Nanobody variants against a DUF2249 domain-containing protein

The target is a DUF2249 domain-containing protein from Betaproteobacteria: MADTPVPRIIDARELAPPEPMELTLEALDTLPRGEELQLWLLREPFPLYNILKNNGFAHRVEYCDDGRFIVHIRHAGA

The starting binder is a nanobody (VHH) of 122 residues: ELQLVESGGGLVQAGGSLTVSCAASGRTLSTYGSAWSRQAPGKERELVAGILRSGRTFYADTVKGRFTISRDNAKNTLYLQMNSLKPEDTAMYYCAALKDEFFLEDEEDAYWGQGTQVTVSG

Modelled complex:
Amino acid sequence: MADTPVPRIIDARELAPPEPMELTLEALDTLPRGEELQLWLLREPFPLYNILKNNGFAHRVEYCDDGRFIVHIRHAGA
Amino acid sequence: ELQLVESGGGLVQAGGSLTVSCAASGRTLSTYGSAWSRQAPGKERELVAGILRSGRTFYADTVKGRFTISRDNAKNTLYLQMNSLKPEDTAMYYCAALKDEFFLEDEEDAYWGQGTQVTVSG
Repeated sequence: MADTPVPRIIDARELAPPEPMELTLEALDTLPRGEELQLWLLREPFPLYNILKNNGFAHRVEYCDDGRFIVHIRHAGA
Repeated sequence: ELQLVESGGGLVQAGGSLTVSCAASGRTLSTYGSAWSRQAPGKERELVAGILRSGRTFYADTVKGRFTISRDNAKNTLYLQMNSLKPEDTAMYYCAALKDEFFLEDEEDAYWGQGTQVTVSG
């Protein structure tokens, strides 16, 4: 009946600016409701949190033992 | 070399309005994400508003609905229109050009101006 959404992953740890933000915005523009985007970083992206909130996205941050910060992003709301 | 010069700060009454400007020279400002940060005495610097290279804007909760960030690419200038000012908006306001639009935590994350003082009297 219902399938688990397949997450999309953007590994931004080794990409040079400005490409990672552009890729993230493009992915969010096409992200279906009910699906999740994962953004992998080496630092906490505080400006991104305001961007997400201002544009109707919710997030949570996963702190990994290997040093990754994974921002899990989905459309906000009910 | 990118140089950023803020101006337009001053003394304003609570409830008033003020526009601060950041003139960029040496490089094209629109090739950077840009932001305004502020720091009040005894407080940590806080991100106030940003505008990405794409033109997308974002605001801190404390200023949303009162402040508007904009960029004039022909004048190579960043603006912050501040309305409904409160005494807690009193701070040194800094212009920033982001080296990486994801990050603005440390001084080396951006090119910074020298700041312009905004003082809101109650």

The site takes in the target's P17 and P18 loop, the helix carrying P20, M21 and L25, strand residues L39 and L41, the loop from L42 to P45, and the helix from F46 to N54. The nanobody's CDR3 covers P20, M21, the strand and the loop after it, while CDR2 reaches from P18 across to N54. Numbering is sequential along each chain and follows no antibody scheme. All structures and binding effects here are computed, and none has been measured. Each trial is compared with the incumbent, the best design so far.

Trial 1 is F58L/Y59S in CDR2, where F58 rests against the target's N50, I51 and N54, and the Y59 backbone hydrogen-bonds to N54. The pair scores below the incumbent and yields no reliable pose. Smaller side chains probably cover this helix less well, though the two effects cannot be separated.

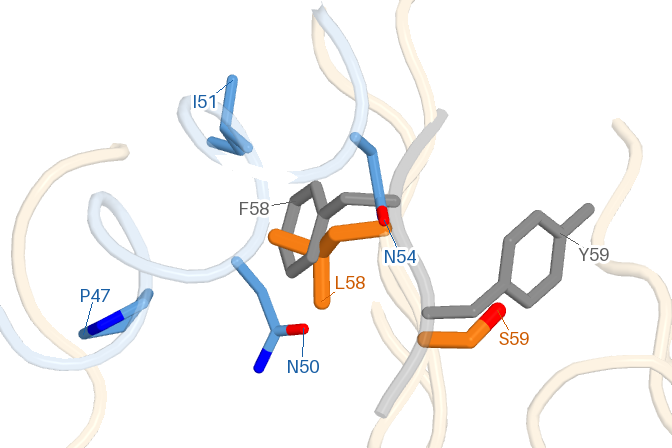
F58L/Y59S near target P47, N50, I51 and N54, with old side chains gray, new ones orange and target residues blue. Here and below, any dashes link polar atoms that lie close in one sampled model; a bond that most other predictions lack is treated as absent in the text.

Trial 2, F103Y, adds a hydroxyl to a CDR3 ring that lies along the target's R43, E44 and P45. The score is essentially unchanged, and F103 stays. Tyrosine touches the same residues, which suggests that the ring does the packing and the hydroxyl is tolerated.

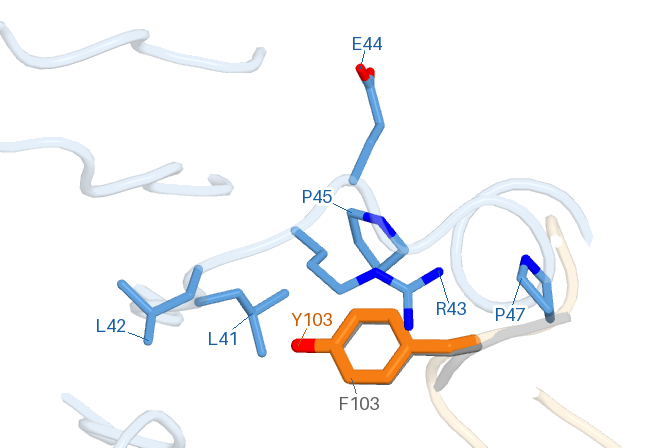
F103Y beside target R43, E44 and P45.

Trial 3 is F102I/L104N in CDR3. F102 sits in a hydrophobic pocket formed by the target's P20, M21, L39, L41, P45 and L48, while L104 only grazes P47. The predicted loss is large, with no dependable model of the complex. Isoleucine may fit the pocket poorly, but the polar asparagine could also contribute.

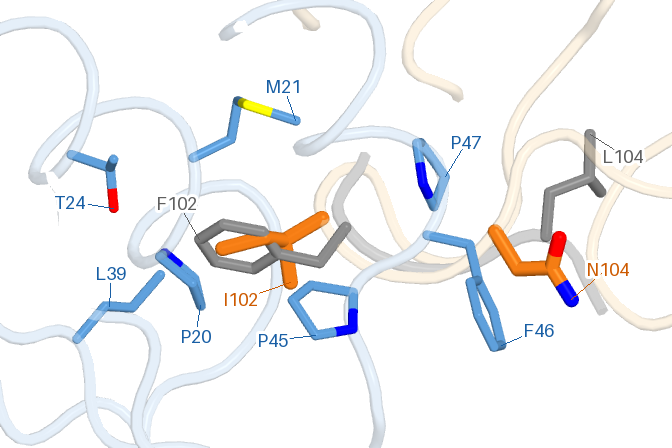
F102I/L104N with target P20, M21, L39, P45 and P47.

In trial 4, E101S shortens a CDR3 side chain that lies against the target's M21. The calculation strongly disfavors it and settles on no clear pose. Serine lacks both the reach and the charge of glutamate, but the M21 contact alone hardly explains so large an effect.

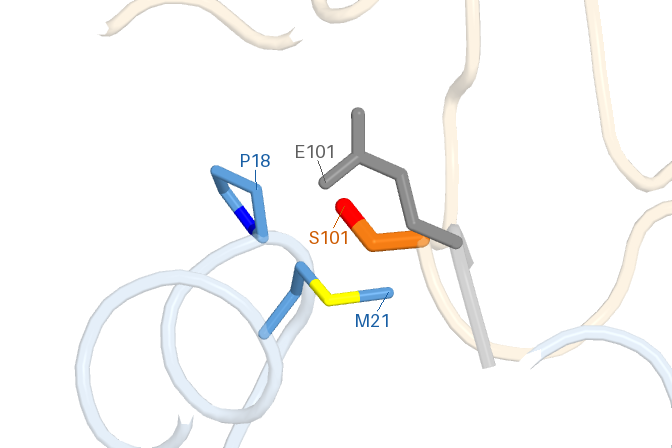
E101S next to target P18 and M21.

Trial 5, F103E/L104Q, puts polar residues in place of the ring on the target's R43 to P45 stretch and the leucine at the edge of P47. It scores far below the incumbent, and its placement is uncertain. Lost nonpolar packing is a plausible cause, although this trial cannot say at which position.

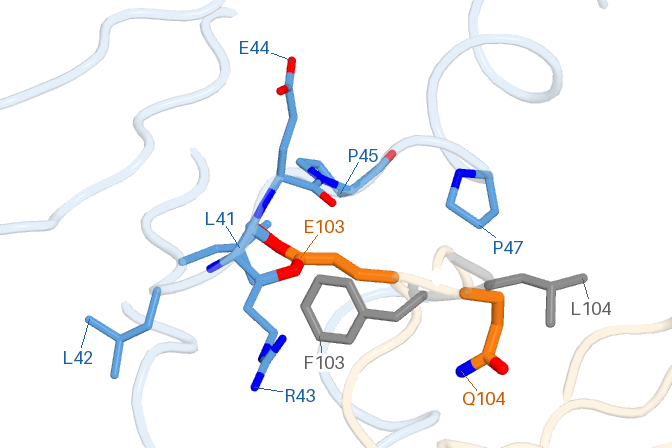
F103E/L104Q with target R43, E44, P45 and P47.

Trial 6, F103G, removes the side chain that covers the target's R43, E44 and P45. The predicted effect is strongly negative, and no trustworthy pose emerges. Glycine probably leaves that surface bare and may also loosen CDR3.

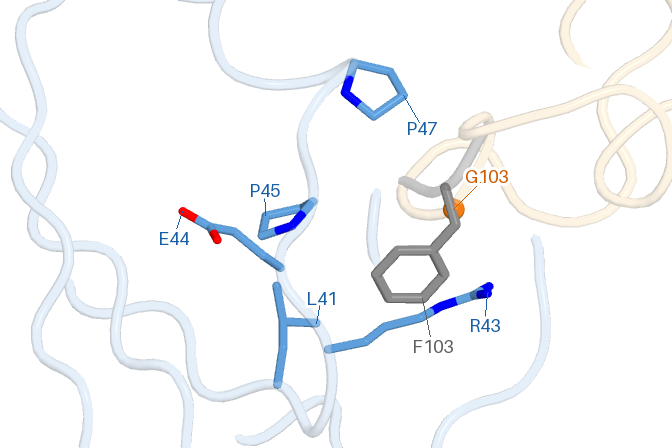
F103G opposite target R43, E44 and P45.

Trial 7, D100E, lengthens the CDR3 residue touching the target's P17 by one methylene. The variant is inferior by the score and cannot be placed reliably. Since the charge is unchanged, the shorter aspartate may better suit the local geometry.

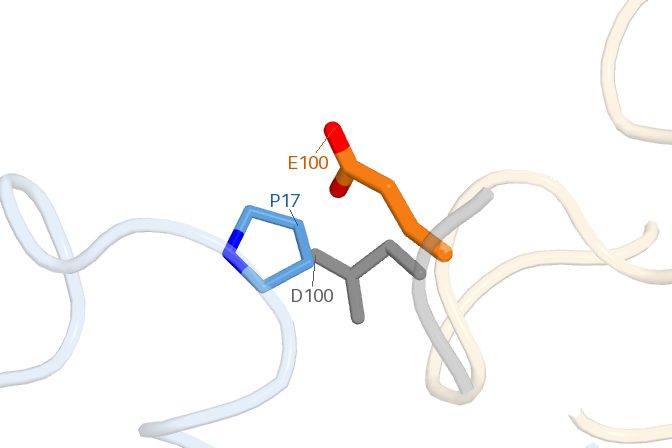
D100E beside target P17.

Trial 8 is F103L, an aliphatic replacement for the ring against the target's R43, E44 and P45. A large predicted loss follows, with the pose unresolved. Hydrophobicity alone seems insufficient here, perhaps because leucine lacks a flat face to lay along the loop.

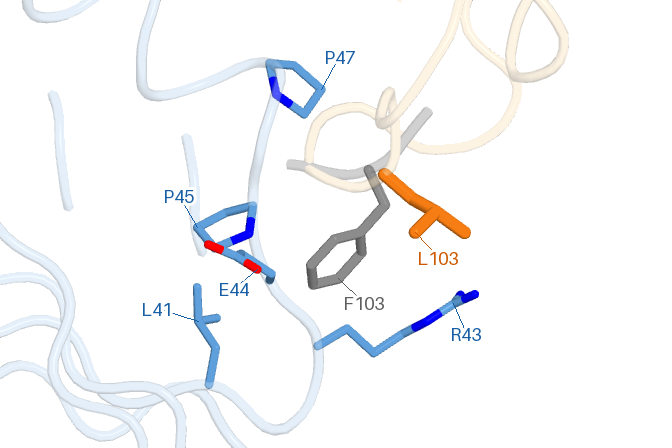
F103L near target R43, E44 and P45.

Trial 9 makes F103E alone, exchanging the same ring for a carboxylate near the target's R43 and E44. It is far inferior by the score and gives no credible pose. Any attraction to R43 apparently fails to replace the ring's packing, and E44 may repel the new charge. This mutation could account for the loss in trial 5 without L104Q.

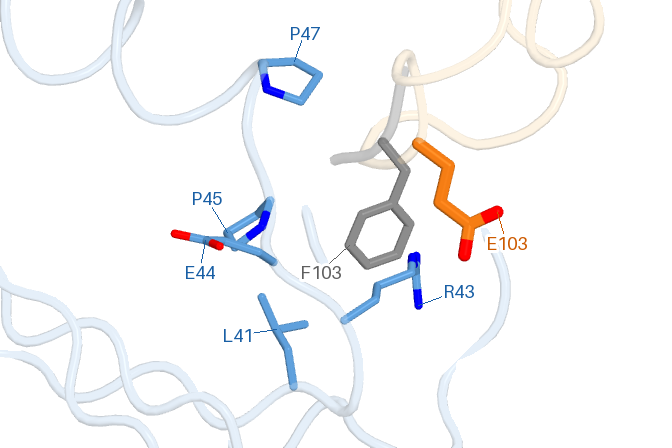
F103E facing target R43, E44 and P45.

Trial 10 is R53L in CDR2. The arginine touches the target's P18, hydrogen-bonds to its backbone and forms a salt bridge with E22. The variant scores about level with the incumbent and is not kept. Leucine retains only the P18 packing; elsewhere, binder L104 gains contact with P47 and binder F58 loses N54. The arginine's polar bonds seem to add little, as is common where water competes for them.

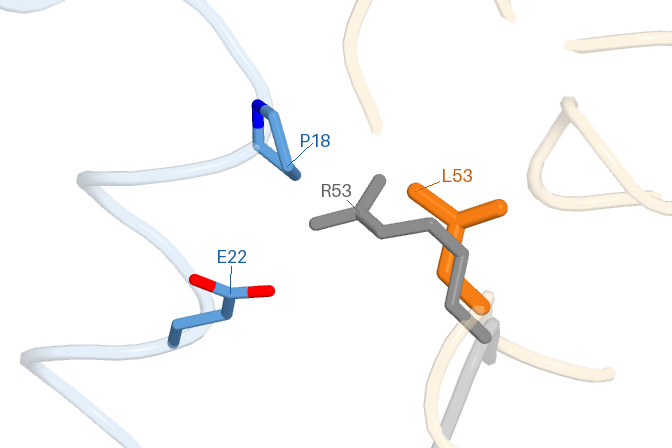
R53L with target P18 and E22.

Trial 11, F102V, shrinks the residue occupying the target pocket between M21, L39 and L48. It is heavily disfavored by the calculation, with no well-defined complex. Valine is short and branches next to the backbone, so it probably cannot reach into the pocket. Isoleucine in trial 3 shares that branching.

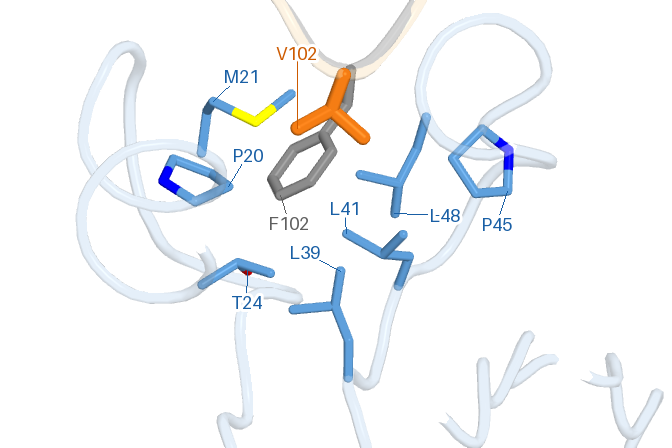
F102V among target P20, M21, L39, L41, P45 and L48.

Trial 12, F58Y, adds a hydroxyl to the CDR2 ring on the target's N50, I51 and N54. The result is a predicted gain, and this variant becomes the incumbent. Y58 keeps N50 and I51 and trades N54 for P47, which the binder's framework L47 no longer touches. The tyrosine may seat better along this partly polar helix, though no new hydrogen bond appears to explain the gain.

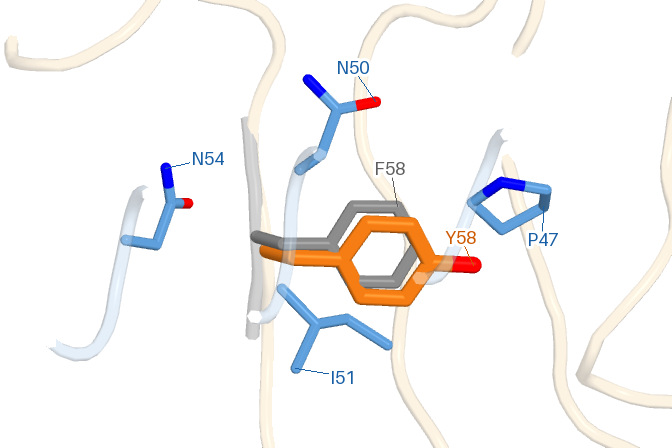
F58Y against target P47, N50, I51 and N54.

Trial 13 repeats F103G with Y58 in place, again stripping the ring from the target's R43, E44 and P45. It scores far below the incumbent and has no reliable pose. The change in CDR2 evidently does not make up for the missing ring.

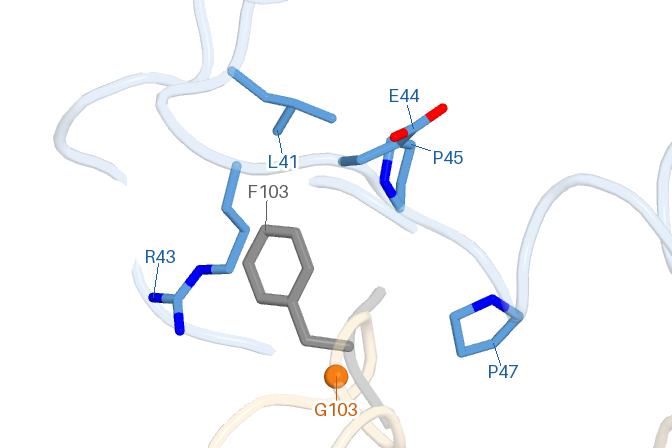
F103G with target L41, R43, E44, P45 and P47.

Trial 14 is R56P in CDR2, where the arginine lies on the target's L25, pairs with D29 and hydrogen-bonds to N55. The predicted effect is about neutral, so R56 stays. Proline makes no consistent contact with the target, suggesting that the arginine's interactions bring little net benefit.

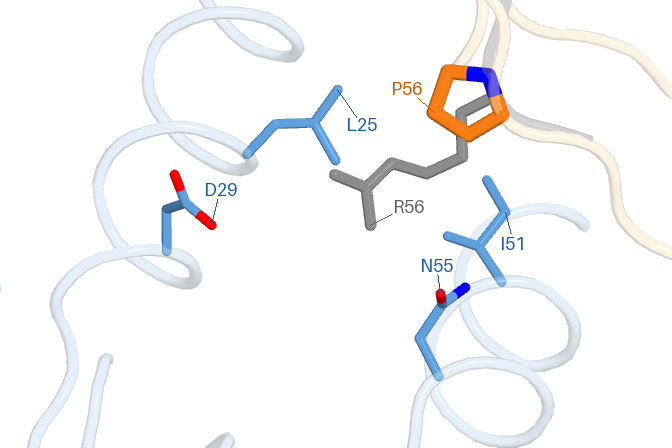
R56P near target L25, D29, I51 and N55.

Trial 15, R56I/F103Y, changes both the arginine that meets the target's L25, D29 and N55 and the ring on R43, E44 and P45. The pair is far superior by the score, and both mutations join Y58 in the incumbent. I56 keeps only the L25 contact, Y103 keeps the old ring's partners, and binder E105 loses a salt bridge it had with R43. A compact nonpolar residue may suit L25 better than arginine or proline does. However, R56I is untested alone, and F103Y was neutral only in a design lacking Y58, so neither can take the credit.

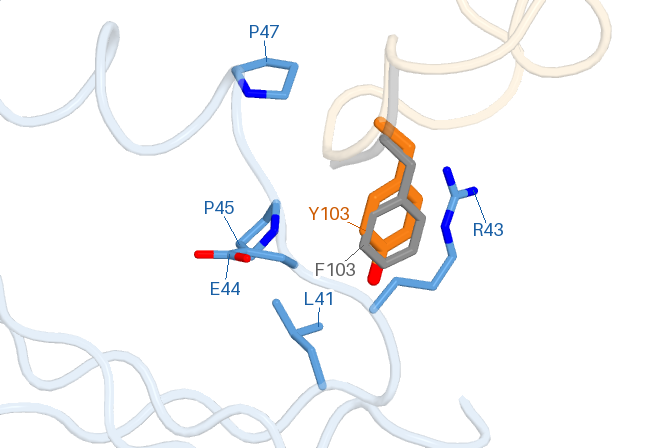
F103Y alongside target L41, R43, E44 and P45.

Trial 16, F102M, replaces the ring among the target's P20, M21, L39, L41, P45 and L48 with a flexible thioether chain. It scores above the incumbent and is carried forward. Methionine touches the same pocket residues. Binder L104 gains P47 and E105 recovers its salt bridge with R43, while I56 loses L25. Long and unbranched, methionine probably reaches where valine cannot and adapts to the pocket more readily than phenylalanine.

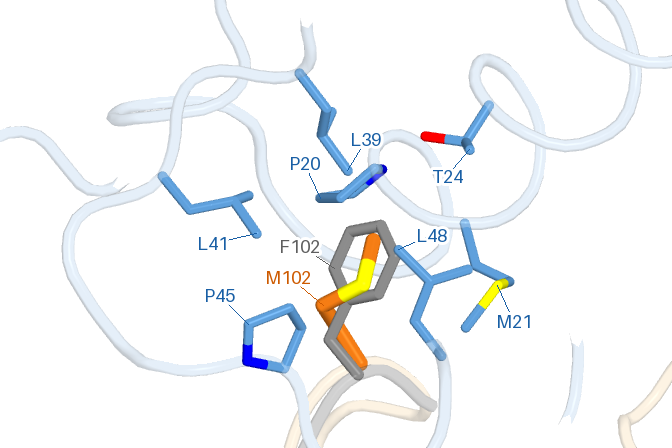
F102M among target P20, M21, T24, L39, L41, P45 and L48.

The best design overall carries R56I/F58Y/F102M/F103Y, scores far above the start and has a confidently predicted interface: ELQLVESGGGLVQAGGSLTVSCAASGRTLSTYGSAWSRQAPGKERELVAGILRSGITYYADTVKGRFTISRDNAKNTLYLQMNSLKPEDTAMYYCAALKDEMYLEDEEDAYWGQGTQVTVSG

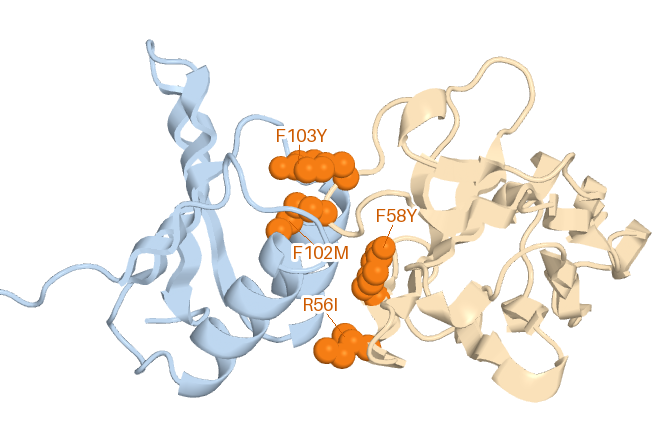
The whole final complex, with the target pale blue, the binder pale orange and side chains that differ from the start as orange spheres.

The predictions favor a binder anchored by CDR3 positions 102 and 103. Position 102 needs a hydrophobic side chain long enough for the target's M21, L39 and L48 pocket, with methionine ahead of phenylalanine. Valine is strongly disfavored there, as is isoleucine when paired with L104N. Position 103 needs an aromatic ring, phenylalanine or tyrosine, against the target's R43 to P45 stretch, and glycine, leucine and glutamate all bring large predicted losses. The binder's D100 and E101 are best retained, since the one replacement tried at each scores lower.

In CDR2, the calculation prefers tyrosine at 58 against the target's P47, N50 and I51, and disfavors shrinking 58 and 59 together. The arginines at 53 and 56 appear individually dispensable, and isoleucine at 56 is favored in combination with Y103, although it has no steady target contact in the final model. Around this core, the model pairs binder E105 and D109 with target R43, and binder D61 with target K53, but no trial tests those salt bridges. The clearest predicted preference is for a well-filled hydrophobic pocket with an aromatic ring beside it.